# Nanobody variants against the ATP synthase epsilon chain

A proline in a short loop between two strands marks the site examined here on the target, the ATP synthase epsilon chain of Gluconacetobacter diazotrophicus. All structures and outcomes below are computed predictions, and none has been tested in the laboratory.

Target sequence: MMPIKVEIVSPEKVLFSRAVDMALIPGLEGDIAAMPDHAPMMLLLRGGVVELHQDGAVTDRFFVAGGFADMTETSCTILADQATALSDLSVEAAQARLAELEASYDKADKMNVPVLDLLMAKMQSARAEIEAAGGPAVQGA

Starting nanobody: QLQLVESGGGLVQAGGSMRLSCAASRNIDSILVGWHRQAPGKQRELVAKIFQRFTFYADSVKGRFTISRDNTKNTVYLQMNSLKVEDTAVYYCAANELDVEENYWGQGTQVTVSS

Computed backbone of the complex, before any changes:
Amino acid sequence: MMPIKVEIVSPEKVLFSRAVDMALIPGLEGDIAAMPDHAPMMLLLRGGVVELHQDGAVTDRFFVAGGFADMTETSCTILADQATALSDLSVEAAQARLAELEASYDKADKMNVPVLDLLMAKMQSARAEIEAAGGPAVQGA
Amino acid sequence: QLQLVESGGGLVQAGGSMRLSCAASRNIDSILVGWHRQAPGKQRELVAKIFQRFTFYADSVKGRFTISRDNTKNTVYLQMNSLKVEDTAVYYCAANELDVEENYWGQGTQVTVSS
């Protein structure tokens, strides 16, 4: 099977750059598989886990807080707002961040839809991060 | 390893323009390259970064600075327009590569904006 070149980049550094069989990516409208010969597309990402698959096994997992994926027939570049290897996640830090976001949401002007939408997206990402770090399942993700 | 050489700095009047260049010793396709600056007495701060066709900018330079690259020359550029006195700093090219914890840094180039 021909591999696909997957690169994961955050504003701070390059986290992953290798050919793999497939990447499972948390698209805003659902998970999508980046595989060889996939039609070119660009998609928005929700907070979630990118899984890298090689030889029938998951070799790497990264949590991304959101961002974009640029997919071609031979490559997939993930530009994450933040990206962290799963082993580096903290349930406590993610729970604290969710609590701050919930407080901000409660204080926000209910008619300011763009700000509310941004906060909701950040809260979804924090909930997904808690689950990815091994915390309790969070309803309403 | 990766060598980075900056050029293009100098003296310019406020409102003017200047272009900085950062030449890399090898291919930069999978390398995150950027510009940082350090004014006297201040901490080094990010100015702009580029990875392939994607760019990132500090709020203080958005709309005035443009980062770009020429893949055939392994070179990254910073076009600086509408320069202000507060843009005066030493500008450093920096690169981050997979499996290298520390950035590679150039030696820096001085930019001085006079009123």
């Amino acid at each position: 099977m021909m591999p696909i070149k997957v690169e994961i980049v955050s504003p701070e550094k390059v986290l992953f750059s290798r050919a793999v069989d497939m990447a499972l990516i948390p698209g805003l409208e659902g998970d999508i598989a980046a595989m060889p010969d996939h039609a070119p597309m660009m998609l928005l990402l929700r907070g979630g886990v990118v899984e890298l698959h090689q030889d029938g096994a998951v070799t790497d997992r990264f949590f991304v807080a959101g961002g974009f994926a640029d997919m071609t027939e031979t490559s997939c570049t993930i530009l994450a707002d933040q990206a962290t290897a799963l082993s580096d996640l903290s349930v406590e830090a993610a729970q604290a961040r969710l609590a701050e976001l919930e407080a901000s949401y409660d204080k926000a002007d209910k008619m300011n839809v763009p700000v509310l939408d941004l906060l909701m997206a950040k809260m979804q990402s924090a909930r997904a991060e808690i689950e990815a770090a091994g915390g309790p399942a969070v309803q309403g993700a | 390893q990766l060598q980075l050489v900056e050029s293009g700095g100098g003296l310019v009047q406020a409102g003017g323009s200047m272009r900085l260049s950062c030449a890399a010793s090898r291919n930069i396709d999978s390398i995150l390259v950027g510009w940082h600056r350090q004014a006297p007495g201040k901490q080094r701060e990010l100015v702009a970064k580029i990875f392939q066709r994607f760019t990132f900018y500090a709020d203080s330079v958005k709309g005035r600075f443009t980062i770009s690259r020429d893949n055939t020359k392994n070179t990254v550029y910073l076009q600086m327009n509408s320069l202000k006195v507060e843009d005066t700093a030493v500008y450093y090219c920096a690169a981050n590569e997979l499996d290298v914890e520390e950035n590679y840094w150039g030696q820096g180039t001085q930019v001085t904006v006079s009123s």

Residues are numbered sequentially along each chain, without an antibody numbering scheme. In the starting model, that proline, target P11, accepts a backbone hydrogen bond from binder K49. The binder's CDR1 meets target E7, V9, E12 and K13, its CDR2 reaches across to target D70, T77 and L79, and its CDR3 follows the target strand from K13 to S17. Each trial mutates the baseline, meaning the best design so far, and is compared with it.

Trial 1. N96Y, in CDR3, is predicted to diminish binding greatly. Binder N96 rests against target K13 and hydrogen-bonds to the backbone of target V14. The variant cannot be placed reliably on the target, so the cause is an inference: tyrosine may be too long to offer a hydrogen bond at such close range.

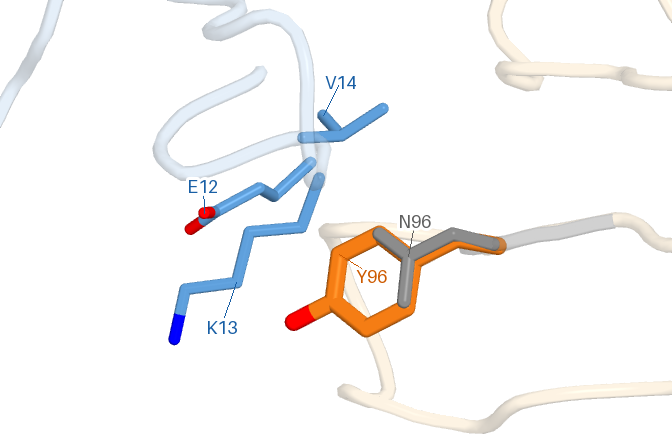
N96Y overlaid on the baseline pose, with the old side chain in gray, the new one in orange and target E12, K13 and V14 in blue. The close-ups each come from a single predicted structure, whose polar contacts are dashed; some don't hold up in repeat predictions, and the text doesn't count them.

Trial 2. K49D and F54L, both in CDR2, together diminish predicted binding. In the baseline, binder K49 bonds to the target P11 backbone and binder F54 lies against target D70 and L79. Aspartate cannot donate a hydrogen bond as lysine does, and leucine offers less surface than phenylalanine. The variant's position is uncertain, and either mutation could be responsible.

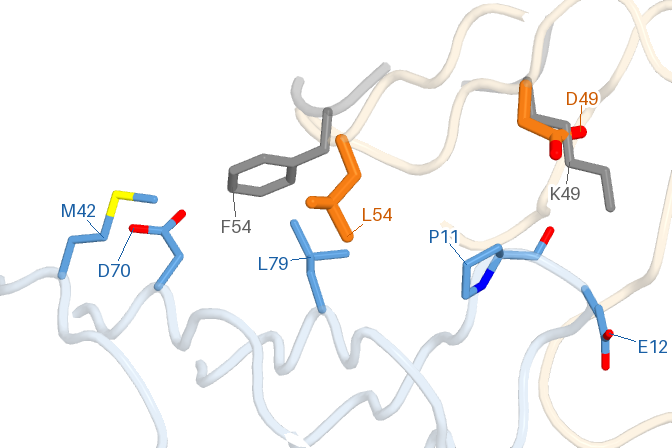
K49D and F54L overlaid on the baseline pose, with target P11, E12, M42, D70 and L79.

Trial 3. With R53Y in CDR2, modelled binding is sharply diminished. Binder R53 forms a salt bridge with target D70, which an uncharged tyrosine cannot reproduce. No dependable arrangement emerges for the variant, but the missing charge is a plausible cause.

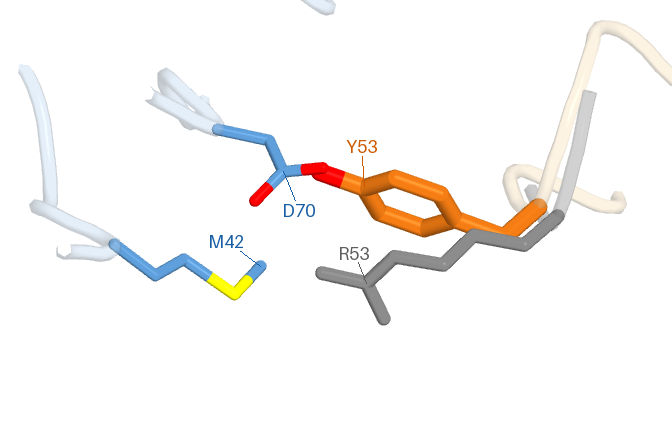
R53Y overlaid on the baseline pose, with target M42 and D70.

Trial 4. The CDR1 mutation S30M is expected to diminish binding. The small hydroxyl of binder S30 hydrogen-bonds to target E7. Methionine both removes that group and adds bulk, and with the variant's contacts unresolved, this trial cannot separate the two effects.

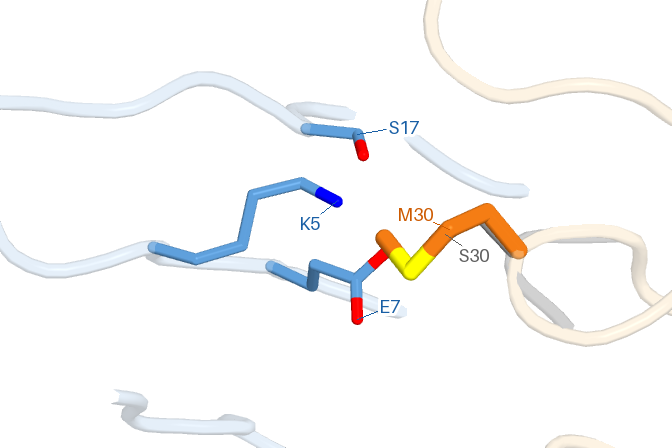
S30M overlaid on the baseline pose, with target K5, E7 and S17.

Trial 5. R53S is predicted to diminish binding, and the starting design remains the baseline. Serine is short and neutral, so it cannot keep the salt bridge to target D70, and the variant has no well-defined placement. Since both a small and a large neutral residue do worse than arginine, the positive charge probably matters.

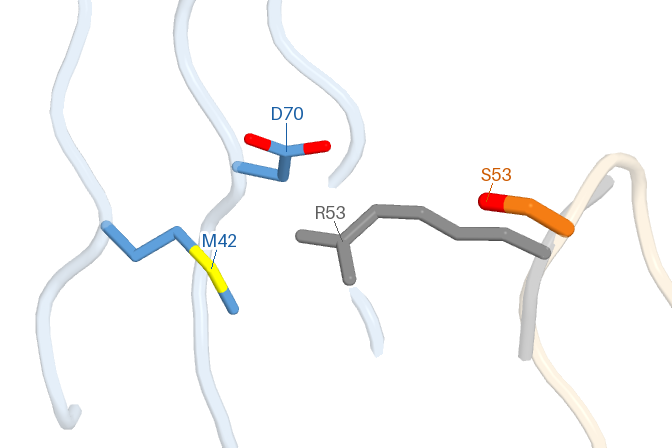
R53S beside target M42 and D70.

Trial 6. Q52K and F56I, both in CDR2, are predicted to boost binding, and the pair enters the baseline. Binder Q52 hydrogen-bonds to target E7 and T77, whereas K52 forms a salt bridge with E7. Binder F56 has no consistent partner, whereas I56 sits against target P11. The charge pairing and the nonpolar contact with the proline ring are both plausible gains, but neither is tested alone.

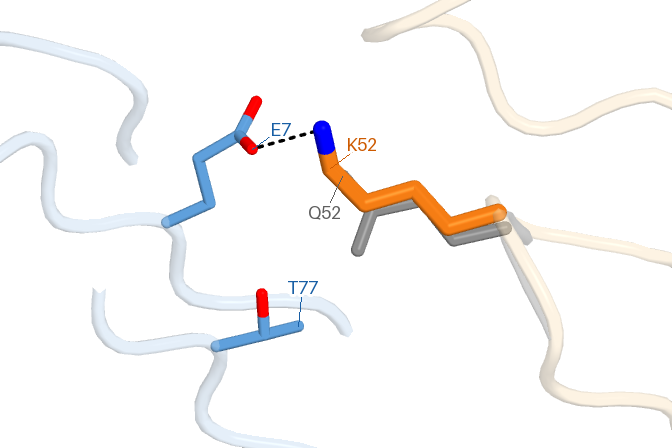
Q52K beside target E7 and T77.

Trial 7. N96V strongly diminishes computed binding. Valine is branched close to the main chain and has no polar group to take over the hydrogen bond from binder N96 to the target V14 backbone. That loss is a likely explanation, although the variant's own contacts cannot be read with confidence.

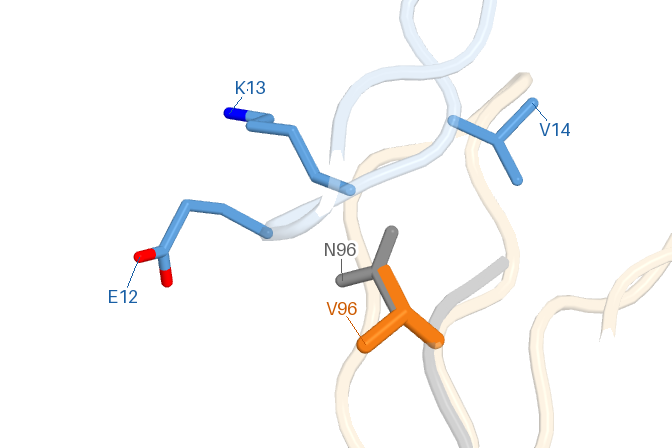
N96V overlaid on the baseline pose, with target E12, K13 and V14.

Trial 8. For K52V, the prediction is greatly diminished binding. Binder K52 pairs with the carboxylate of target E7, and valine has neither the reach nor the charge to do so. The variant has no trustworthy placement. Taken with the earlier glutamine, the result suggests that this position needs a long polar side chain.

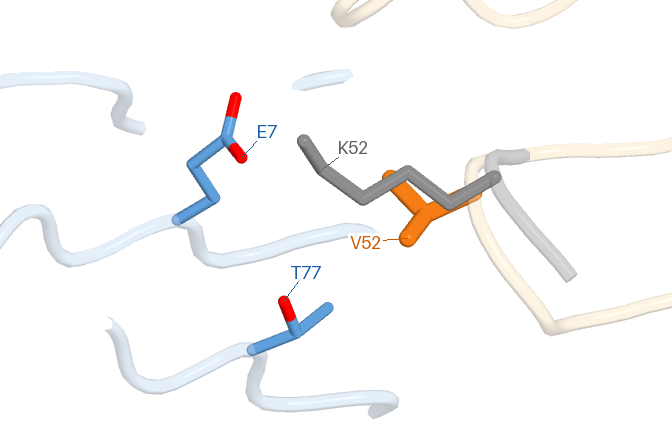
K52V overlaid on the baseline pose, with target E7 and T77.

Trial 9. N96H leaves predicted binding about the same and is not carried forward. Like asparagine, binder H96 lies against target K13 and hydrogen-bonds to the V14 backbone, and it also packs against V14. A ring nitrogen can stand in for an amide nitrogen, which may be why histidine is tolerated where tyrosine and valine are not.

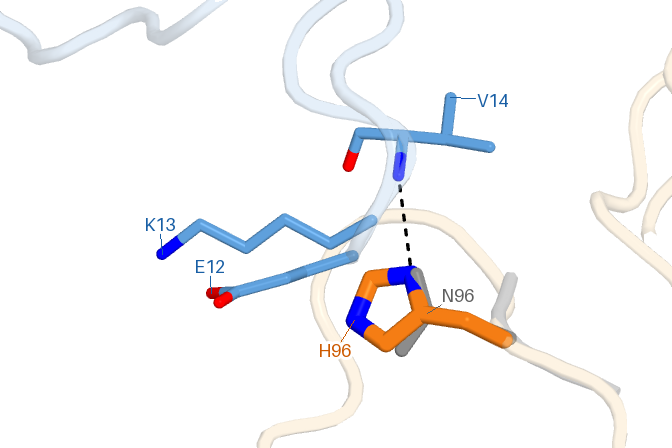
N96H beside target E12, K13 and V14.

Trial 10. F54G is predicted to diminish binding severely. In the current baseline, the ring of binder F54 covers target M42, F68, D70, T77 and L79, a largely hydrophobic patch. Glycine has no side chain and makes the loop more flexible. Either change could explain why the variant finds no clear position on the target.

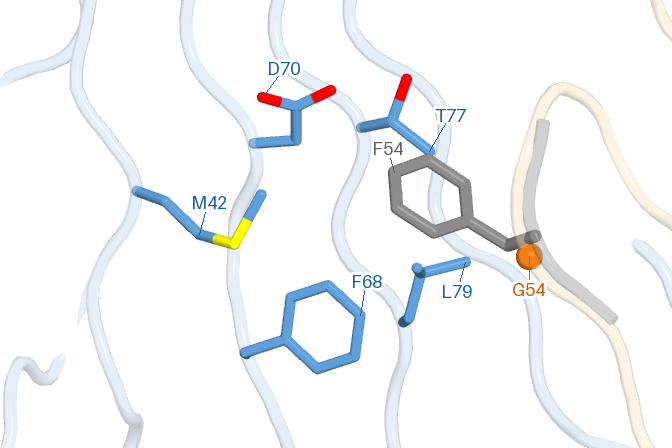
F54G overlaid on the baseline pose, with target M42, F68, D70, T77 and L79.

Trial 11. F51D, in CDR2, diminishes modelled binding by a wide margin. Binder F51 nestles among target E7, V9, V14 and T77. The variant's geometry is unresolved, but aspartate would presumably leave the valines uncovered and put a negative charge next to that of E7.

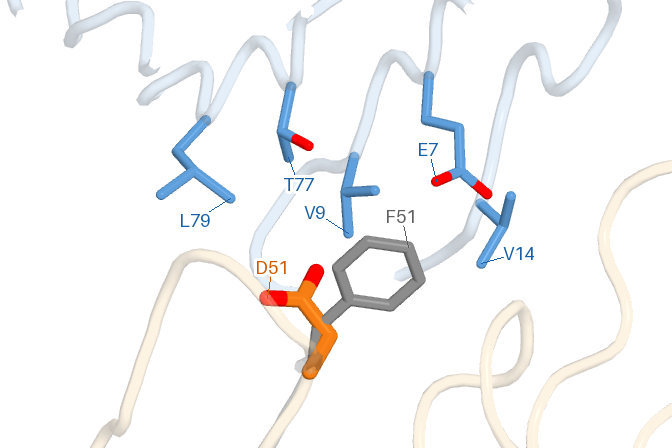
F51D overlaid on the baseline pose, with target E7, V9, V14, T77 and L79.

Trial 12. With L98I in CDR3, expected binding is essentially unchanged, and the baseline keeps leucine. Both side chains lie along target V14, L15, F16 and S17. This stretch of strand appears indifferent to where a nonpolar residue of this size branches.

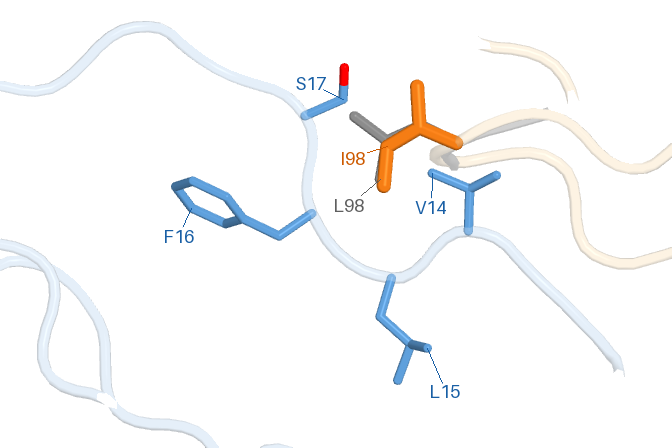
L98I beside target V14, L15, F16 and S17.

Trial 13. S30A makes no appreciable difference to predicted binding and is not retained. The hydrogen bond to target E7 disappears, and binder A30 only grazes target V14. Elsewhere, binder E101 gains a salt bridge with target K13, which may offset the loss. Because alanine is tolerated and methionine is not, small size may matter more here than the hydroxyl.

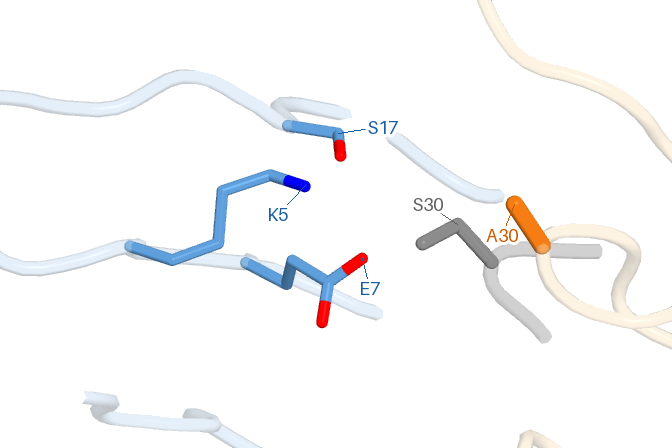
S30A beside target K5, E7 and S17.

Trial 14. N96L and E102Y, both in CDR3, are together predicted to diminish binding greatly. A leucine side chain cannot make the bond from binder N96 to the target V14 backbone, while binder E102 has no stable target contact to lose. The earlier trials cast suspicion on position 96, but the variant lacks a reliable placement and a role for E102Y cannot be excluded.

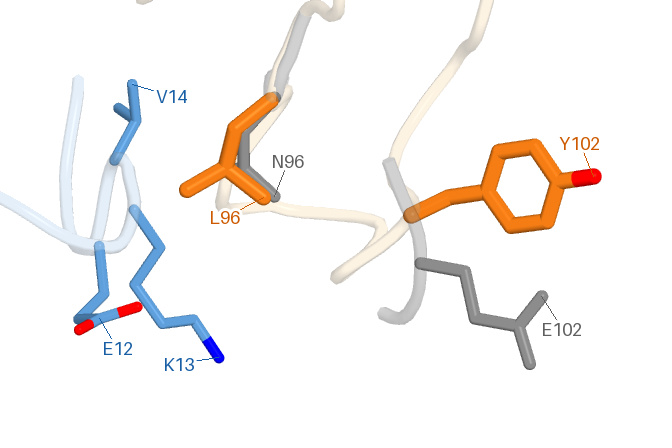
N96L and E102Y overlaid on the baseline pose, with target E12, K13 and V14.

Trial 15. L98E boosts predicted binding and joins the baseline. Where leucine lies along target V14 to S17, binder E98 contacts F16, S17 and R18, hydrogen-bonding to the S17 backbone and forming a salt bridge with R18. Binder D99 also gains a salt bridge with that arginine. The improvement probably comes from matching a basic part of the target with an acidic stretch of CDR3.

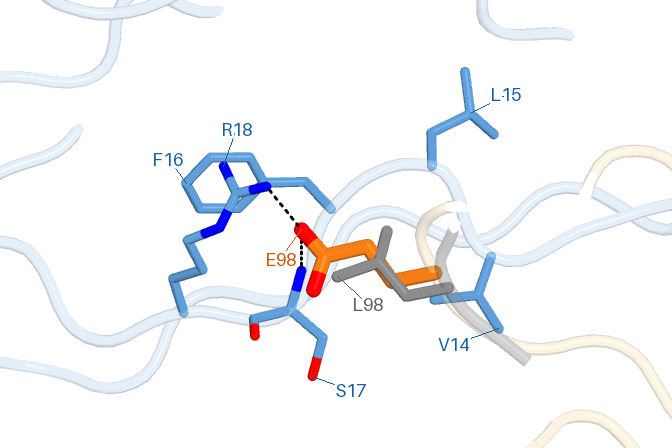
L98E beside target V14, L15, F16, S17 and R18.

Trial 16. Under F51R, computed binding is heavily diminished. Arginine might in principle pair with target E7, but it is a poor substitute for the ring of binder F51 against target V9 and V14, and the variant adopts no dependable arrangement. With charges of both signs disfavored, hydrophobic packing seems to be the requirement.

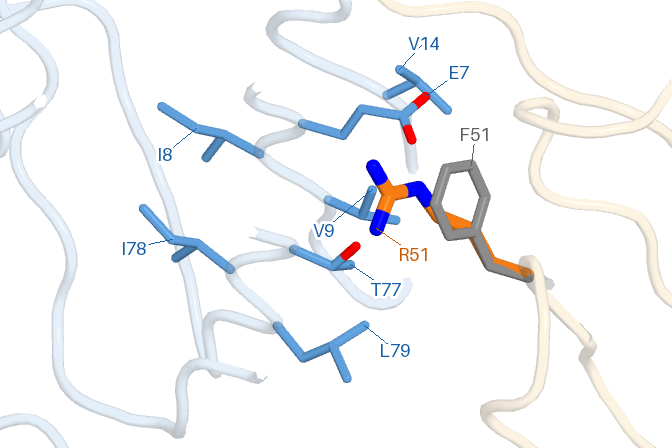
F51R overlaid on the baseline pose, with target E7, I8, V9, V14, T77, I78 and L79.

Trial 17. N103D, in CDR3, is predicted to boost binding and is carried into the baseline. Binder residue 103 only brushes target E12, both before and after the mutation, so the contacts do not explain the gain.

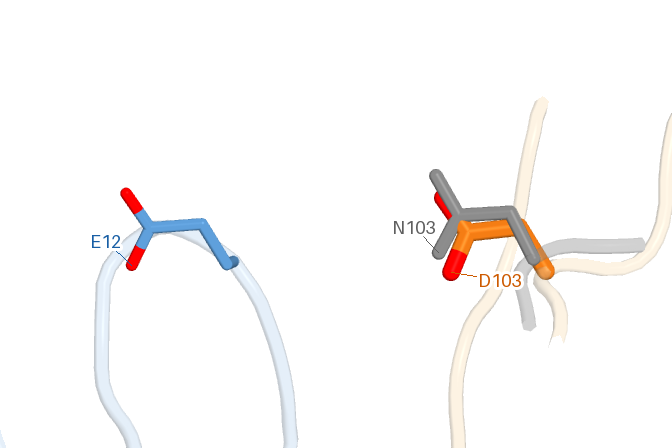
N103D beside target E12.

Trial 18. N96S combined with E98M is expected to diminish binding greatly. Binder S96 keeps the contact with target K13 and the hydrogen bond to the V14 backbone. Binder M98 still lies against target F16, S17 and R18, but loses the S17 backbone bond and the R18 salt bridge. The visible losses are at position 98, although neither mutation is isolated and serine may carry a cost of its own.

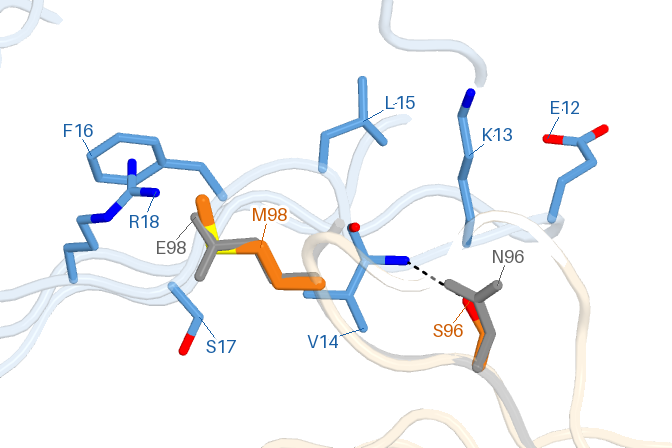
N96S and E98M beside target E12, K13, V14, L15, F16, S17 and R18.

The best design overall is the one from trial 17, which carries Q52K, F56I, L98E and N103D. Together these mutations are predicted to boost binding greatly over the start, and the interface is modelled with confidence.

Final nanobody: QLQLVESGGGLVQAGGSMRLSCAASRNIDSILVGWHRQAPGKQRELVAKIFKRFTIYADSVKGRFTISRDNTKNTVYLQMNSLKVEDTAVYYCAANEEDVEEDYWGQGTQVTVSS

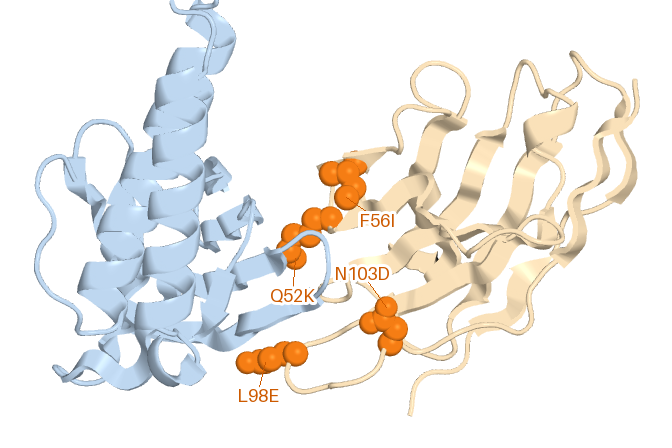
The whole final complex, with the target in pale blue, the binder in pale orange and the side chains that differ from the start as orange spheres.

The predictions favor a binder with hydrophobic packing in CDR2 and complementary charges around it. Phenylalanine suits binder position 51, over target V9 and V14, and position 54, over target F68 and L79. Long basic side chains suit positions 52 and 53, where they meet target E7 and D70. Around the target's proline loop, the best design places binder L32 and I56 for packing and K49 for a backbone hydrogen bond, though their separate contributions are untested.

In CDR3, the predictions favor asparagine or histidine at position 96, to bond with the target V14 backbone, and glutamate at 98, which joins binder D99 in engaging target R18. Aspartate is preferred at 103 for reasons that remain unclear, and CDR1 position 30 does best with a small residue. The changes they disfavor in the binder are a charge at 51, a short nonpolar residue at 52, loss of the positive charge at 53, removal of the side chain at 54, methionine at 30, and tyrosine or an aliphatic residue at 96.